Minibinder mutations against a lipocalin-like protein from Flavobacteriales

A lone arginine stood among several acidic side chains at the binding site of the target, a lipocalin-like domain-containing protein from Flavobacteriales. The binder was a helical miniprotein of 94 residues. Nothing was measured in a lab: the structures were computed, and a prediction model judged every effect.

Target sequence: MKKLNILLVVLITLLSCSSNNESPLINYEGKWVLTQMRESIPNSETTGSEMEWQEFYILNADGTFKKSRERNGIITELFGTYTLLSSSNENLLELTYNSESDIIGSCYSNLNEGMYFQSENILFSNWEQCDGPGLKYKKVN

Starting binder: PRFVRDFRRELRRLQQREQRIRRLQRQNQQQLRQVRREQRQARHSPSRERRRLQREEDALLDFRDRLQMKARFNQRQQRQLRQQFLRQLLRWLQ

Predicted structure:
């Protein structure tokens, strides 16, 4: 009798499965390509070959990134590290560059650039908030 | 001291940007009022014209929201700059 009760308690505890099934997280690793530019006026969006430059980021699993911009036939590449900042209302990406460059969209005249995810596949630069262009990126593959 | 000059220069830059944002907000509001007047005048027009006006209103509303974000970000930058200045001033006075 006591051995049967112990067995039932053990069986009940073994049937208690903790589910770790969470909603899919944003898969931020990979290539993020500039798909749209916009100015500080309405109806100013440009896309494709009409954009003033072409640009992409590579976000690596180890927390490093590459930024590549092609403008007027010249390719400029920068490297650095990134962090993800999540809160109840925001999914933020903060880039820290390894070196100074005029292609860094910094609102603080430093080596940092802030970005935010609008969705799983859409990323914006915060440079627009401080007199920079509006830059929209889409994740590829 | 240098940090005081840097603070004044940077605060002036942020205040000038704030004024530009406020001008754009006023212009955006005037354009919204104009589009809404045109929508009222076109309520019996062909649907193509009414959809064109709706697209125009939608673009102006989107721009309004973008300007609100710019204004909030600018105010945050001003607050952060003043906090940094206060910390530098307190250190300098010791």

The binder's first helix met the target at Cys130 and Asp131. Its second ran past that arginine, Arg38, the following loop through Pro42, and the target's Glu128, Gln129, Cys107 and Tyr108. Each variant was made from the best design so far, called the reference, and compared with it.

Variant 1. F63W and F73Q together made predicted binding much weaker. On the binder's second helix, Phe63 had rested against the target's Ser40, Ile41 and Pro42, and Phe73 against its Cys107 and Gln129. The model could not place the variant reliably. Either the bulkier ring or the polar amide could have been responsible, and neither was kept.

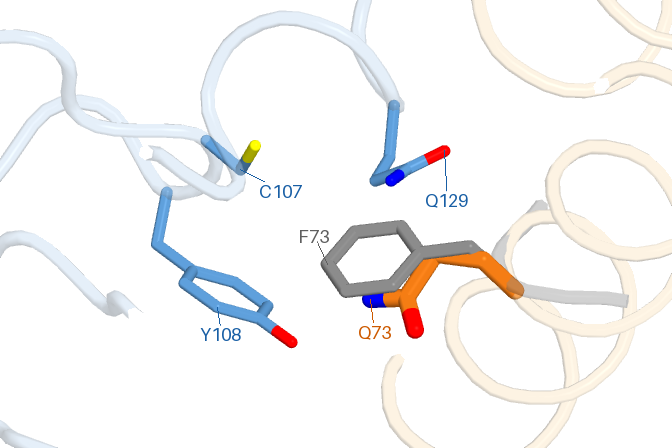
F73Q overlaid on the earlier pose near target Cys107, Tyr108 and Gln129, with the old side chain gray, the new one orange and target residues blue. Dashes in these pictures mark polar contacts in a single prediction; the text goes by what most predictions agree on, which may be fewer bonds.

Variant 2. F63S gave a far poorer predicted binder, with no dependable docking position. Serine is small and polar, and probably could not replace the broad nonpolar face that Phe63 had offered the target's Ser40, Ile41 and Pro42. Phenylalanine stayed.

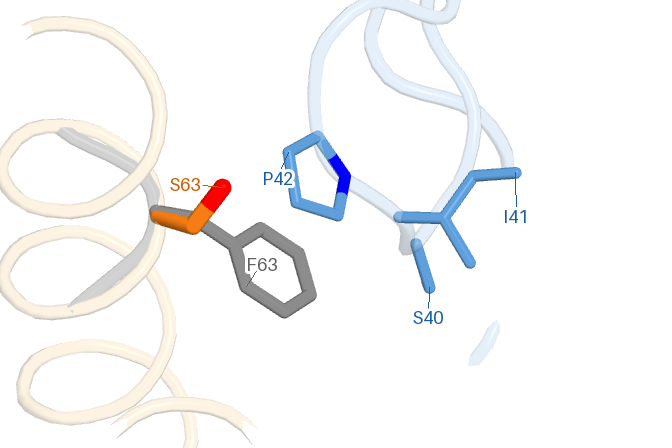
F63S overlaid on the earlier pose beside target Ser40, Ile41 and Pro42.

Variant 3. With R13S and R20H, the design was less likely to bind, by the model. In the binder's first helix, Arg13 had made no lasting contact, while Arg20 had formed a salt bridge with the target's Asp131. Histidine is shorter and mostly neutral, so losing that bridge was a plausible cause, though the placement was uncertain and the mutations were not separated. Both were dropped.

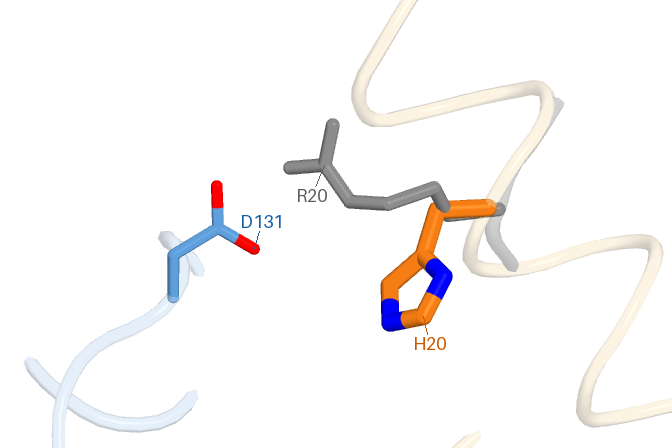
R20H overlaid on the earlier pose near target Asp131.

Variant 4. R66A with K70D was predicted to weaken binding greatly. In the second helix, Arg66 had lain against the target's Arg38 despite their like charges, hydrogen-bonded to the Glu39 backbone and formed a salt bridge with Glu128. The binder's Lys70 had hydrogen-bonded to the backbone of that same Glu128. No reliable pose emerged. Removing positive charges and adding a negative one near a glutamate probably hurt, and the pair was discarded.

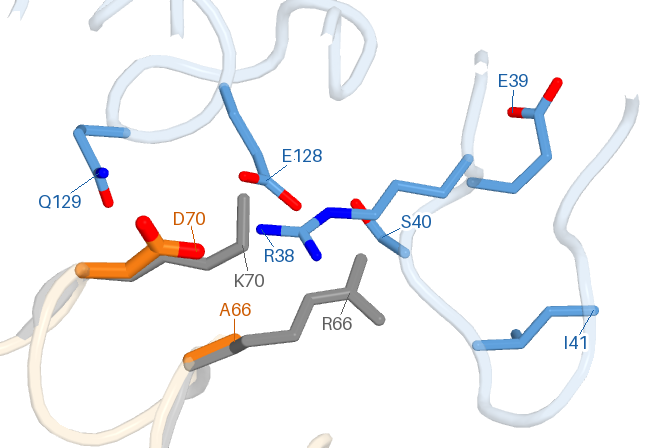
R66A and K70D overlaid on the earlier pose near target Arg38, Glu39 and Glu128.

Variant 5. A59N and R66W left predicted binding much weaker, and the model could not settle on a complex. Ala59, in the second helix, had only grazed the target's Pro42 and Asn43. Tryptophan could not reproduce Arg66's salt bridge, making it the likelier, though unproven, cause. The reference stood.

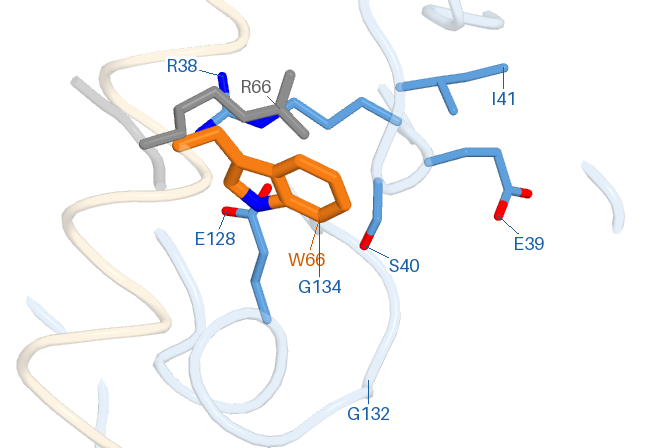
R66W overlaid on the earlier pose near target Arg38, Glu39 and Glu128.

Variant 6. L60F produced a better predicted binder. Leu60, in the second helix, had just brushed the target's Pro42, whereas phenylalanine sat against it. Aromatic rings associate well with proline rings, which may explain the gain. The binder's Lys70 also acquired a hydrogen bond to the target's Ser40. This variant became the reference.

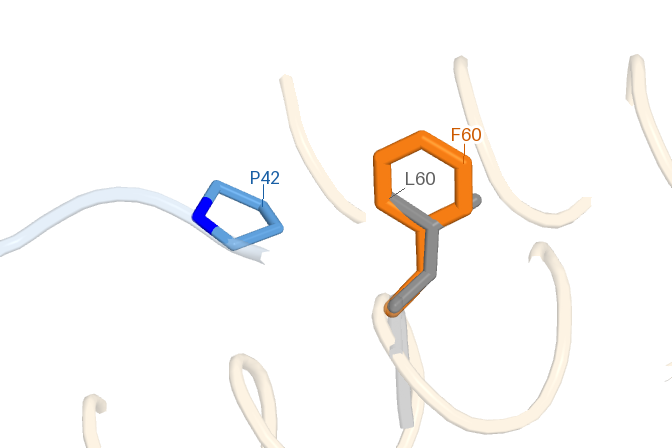
L60F beside target Pro42, with the old binder overlaid on the new pose.

Variant 7. M69Y was predicted to strengthen binding. Met69, in the second helix, had leaned on the target's Tyr116. Tyrosine kept that contact, extended it to the target's Gln129 and hydrogen-bonded to its Glu90. A ring tipped with a hydroxyl apparently suited this partly aromatic, partly acidic patch, even though the binder's Lys70 lost its contacts with the target's Ser40 and Gln129. The mutation was carried forward.

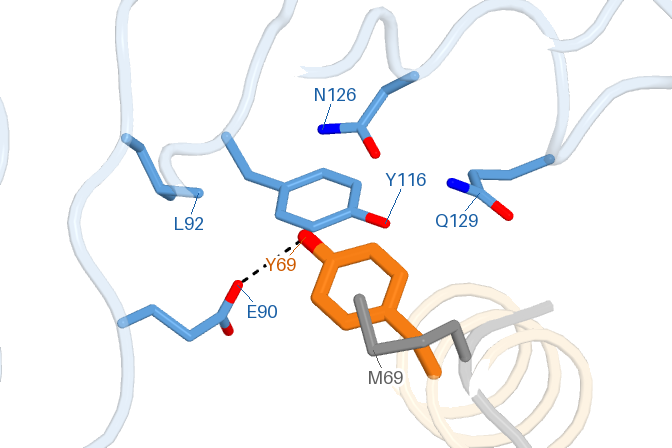
M69Y among target Glu90, Tyr116 and Gln129.

Variant 8. R66K made the design far less likely to bind, by the model. Lysine retained the contacts with the target's Arg38, Glu39 and Glu128. Elsewhere, the binder's Phe73 gained contact with the target's Cys107, and its Gln77 lost a hydrogen bond to the target's Tyr108. These shifts did not readily explain so large a drop. Perhaps arginine's flat guanidinium group, which can stack on another arginine, mattered beyond its charge. Arg66 stayed.

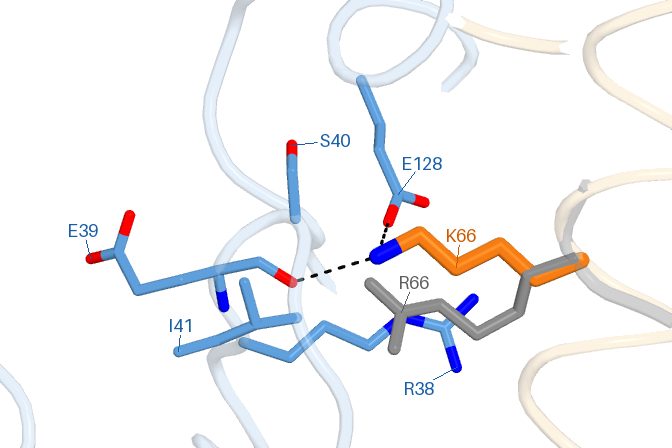
R66K beside target Arg38, Glu39 and Glu128.

Variant 9. Predicted binding was much weaker with R66S. Serine hydrogen-bonded to the target's Arg38 but, probably too short, no longer engaged Glu39 or Glu128. The binder also lost the hydrogen bond from Tyr69 to the target's Glu90 and the contact from Arg17 to its Cys130. A new salt bridge between binder Arg72 and target Glu90 evidently did not compensate, and the reference was retained.

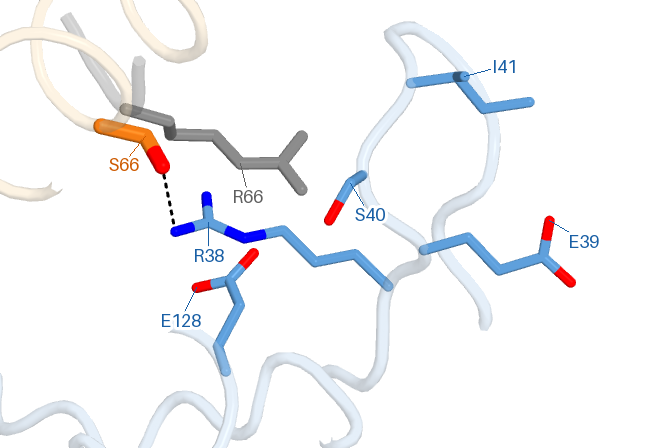
R66S near target Arg38, Glu39 and Glu128.

Variant 10. R66F yielded a far poorer predicted binder that could not be docked reliably. Phenylalanine is flat but has neither charge nor side-chain hydrogen bond donors for the target's Glu39 and Glu128. It was set aside. Together with the lysine and serine results, this suggested that the position needed arginine's combination of reach, shape and charge.

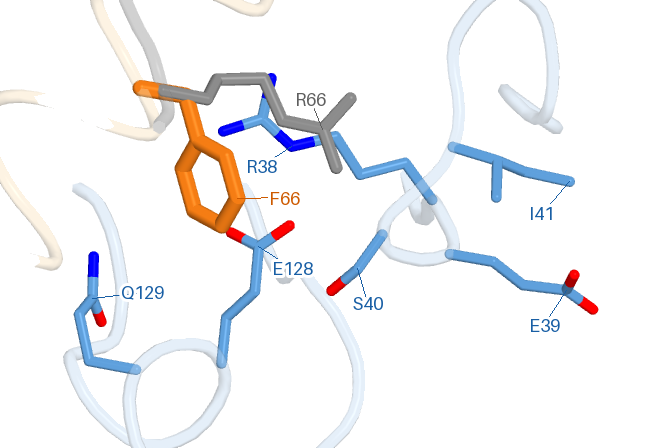
R66F near target Arg38, Glu39 and Glu128.

Variant 11. F73Q, now on its own, was predicted to weaken binding sharply, leaving the pose uncertain. In the current reference, Phe73 had lain across the target's Asn126 and Gln129. Although those residues are polar, their flat amides seemed to favor a ring over another flexible amide. The mutation was not kept.

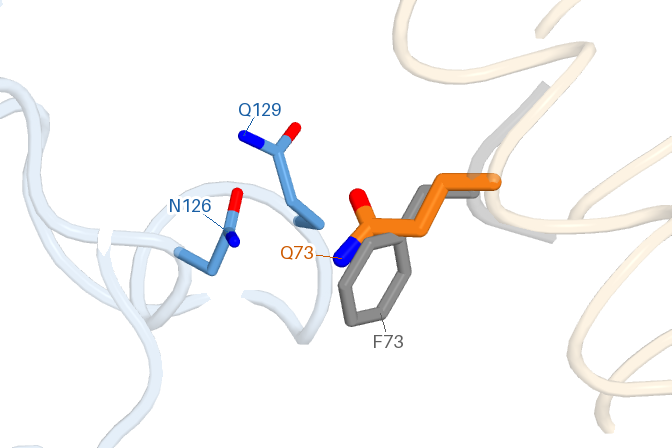
F73Q overlaid on the earlier pose beside target Asn126 and Gln129.

Variant 12. A59K combined with F73Y made predicted binding much weaker. Lysine lay against the target's Asn43, where alanine had only skimmed Pro42 and Asn43, and tyrosine kept phenylalanine's contacts with the target's Asn126 and Gln129. The contacts did not account for the loss, and neither mutation could be blamed alone. Both were discarded.

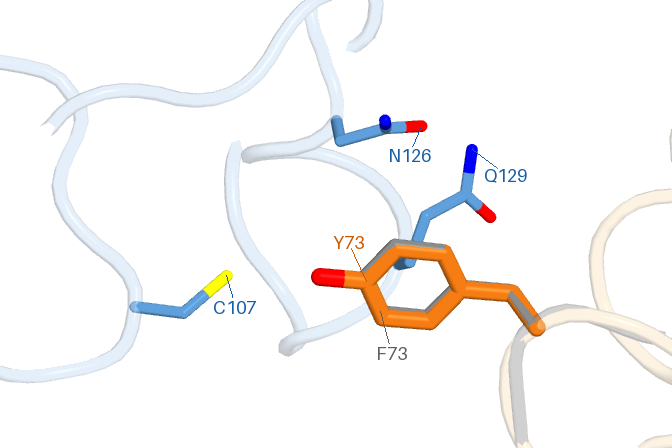
F73Y near target Cys107, Asn126 and Gln129, with the old binder overlaid on the new pose.

Variant 13. By the model, F73L was far less likely to bind, and no trustworthy complex emerged. Leucine is nonpolar but branched and smaller, so hydrophobicity alone seemed insufficient against the target's Asn126 and Gln129. Phe73 remained, probably fitting there because of its broad, flat ring.

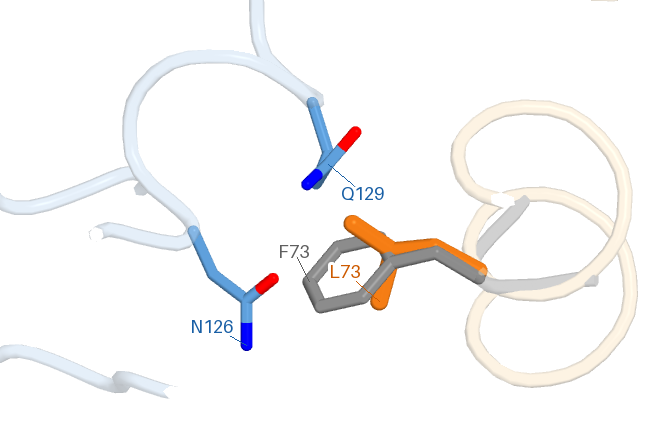
F73L overlaid on the earlier pose beside target Asn126 and Gln129.

Variant 14. R9Q and R76K together gave stronger predicted binding. Position 9, in the binder's first helix, made no persistent target contact before or after. At position 76, in the second helix, lysine preserved arginine's salt bridge with the target's Glu90. The contacts left the gain unexplained, and neither mutation could take the credit alone. Both entered the reference.

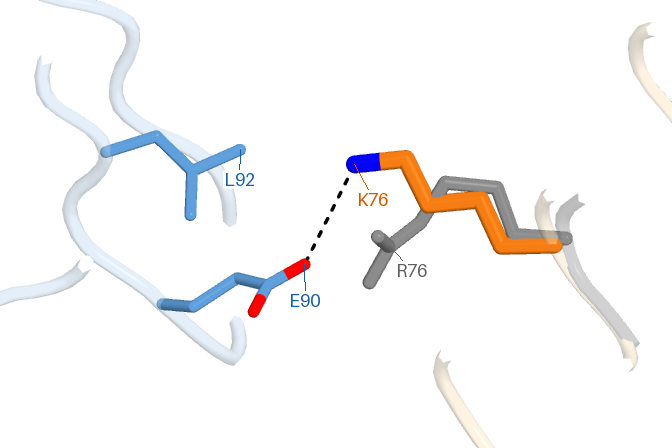
R76K near target Glu90 and Leu92.

Variant 15. I21V left predicted binding about the same. Neither isoleucine nor valine at this first-helix position held a contact with the target, so trimming one carbon presumably mattered little. The reference kept Ile21.

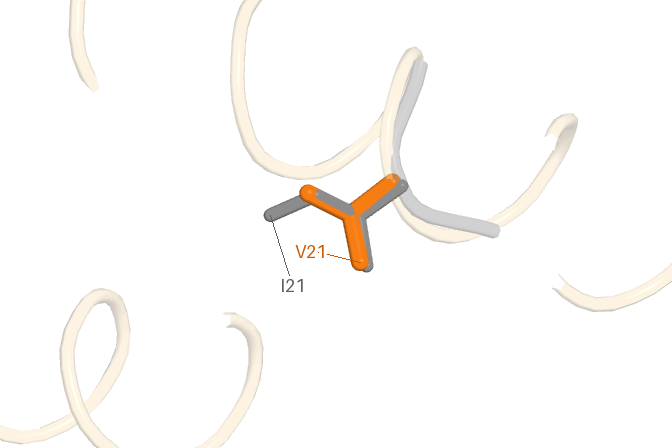
I21V, with no target residue close enough to be drawn.

Variant 16. N28H with Y69D made a much poorer predicted binder, without a credible pose. Asn28, in the binder's first helix, had only glanced off the target's Pro42. Aspartate removed the ring that had lain on the target's Tyr116 and Gln129 and would bring negative charge near its Glu90. That was the likelier cause, though it was not isolated, and both mutations were dropped.

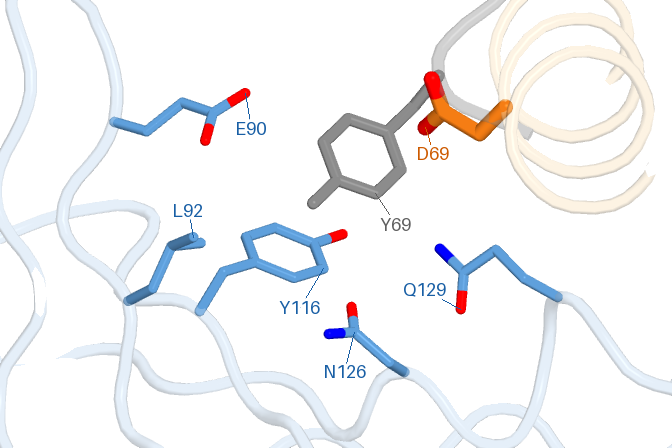
Y69D overlaid on the earlier pose near target Glu90, Tyr116 and Gln129.

Variant 17. Y69R was predicted to weaken binding. Arginine still touched the target's Tyr116 and Gln129 and replaced the hydrogen bond to Glu90 with a salt bridge, but the binder's Lys76 lost its own bridge to that glutamate. The binder's Phe73 gained contact with the target's Cys107, and the hydrogen bond to the target's Tyr108 passed from binder Gln77 to Gln80. The two positive side chains may have competed for Glu90, which neutral tyrosine could share. Tyr69 stayed.

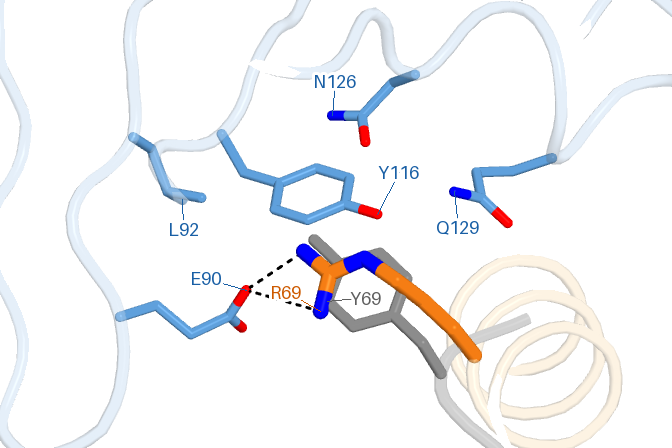
Y69R among target Glu90, Tyr116 and Gln129.

The best design overall was variant 14, carrying R9Q, L60F, M69Y and R76K. It was a far better predicted binder than the start, and its interface was modelled with confidence.

Final binder: PRFVRDFRQELRRLQQREQRIRRLQRQNQQQLRQVRREQRQARHSPSRERRRLQREEDAFLDFRDRLQYKARFNQKQQRQLRQQFLRQLLRWLQ

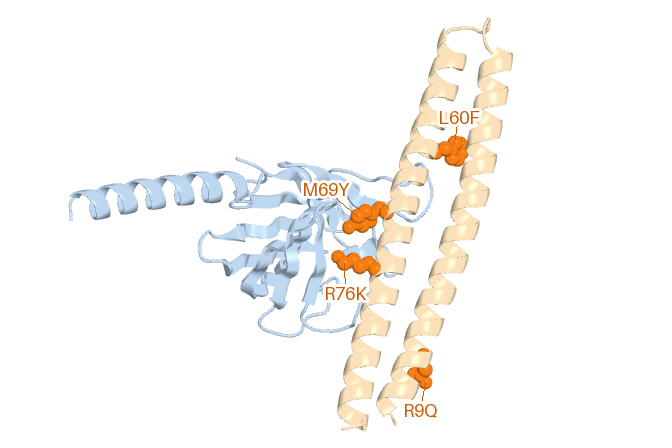
The whole final complex, with the target pale blue, the binder pale orange and side chains that differ from the start as orange spheres.

The predictions favored a second helix built around arginine at position 66, spanning the target's Arg38, Glu39 and Glu128, and flanked by aromatic rings. They favored phenylalanines at 60 and 63 against the target's Pro42 loop, phenylalanine at 73 over its Asn126 and Gln129, and tyrosine at 69 between its Tyr116 and Glu90. Around this core, the binder's Arg17 and Arg20 paired with the target's Asp131, Lys70 with the Glu128 backbone, Lys76 with Glu90 and Gln77 with Tyr108, though none of these was mutated alone.

The predictions disfavored every replacement tried for Arg66, even lysine, as well as serine at 63, glutamine or leucine at 73 and arginine at 69. Paired mutations also cautioned, less conclusively, against aspartate at 69 or 70 and histidine at 20. On this acidic site, the model preferred positive charge in particular places, supported by flat rings that matched the surface.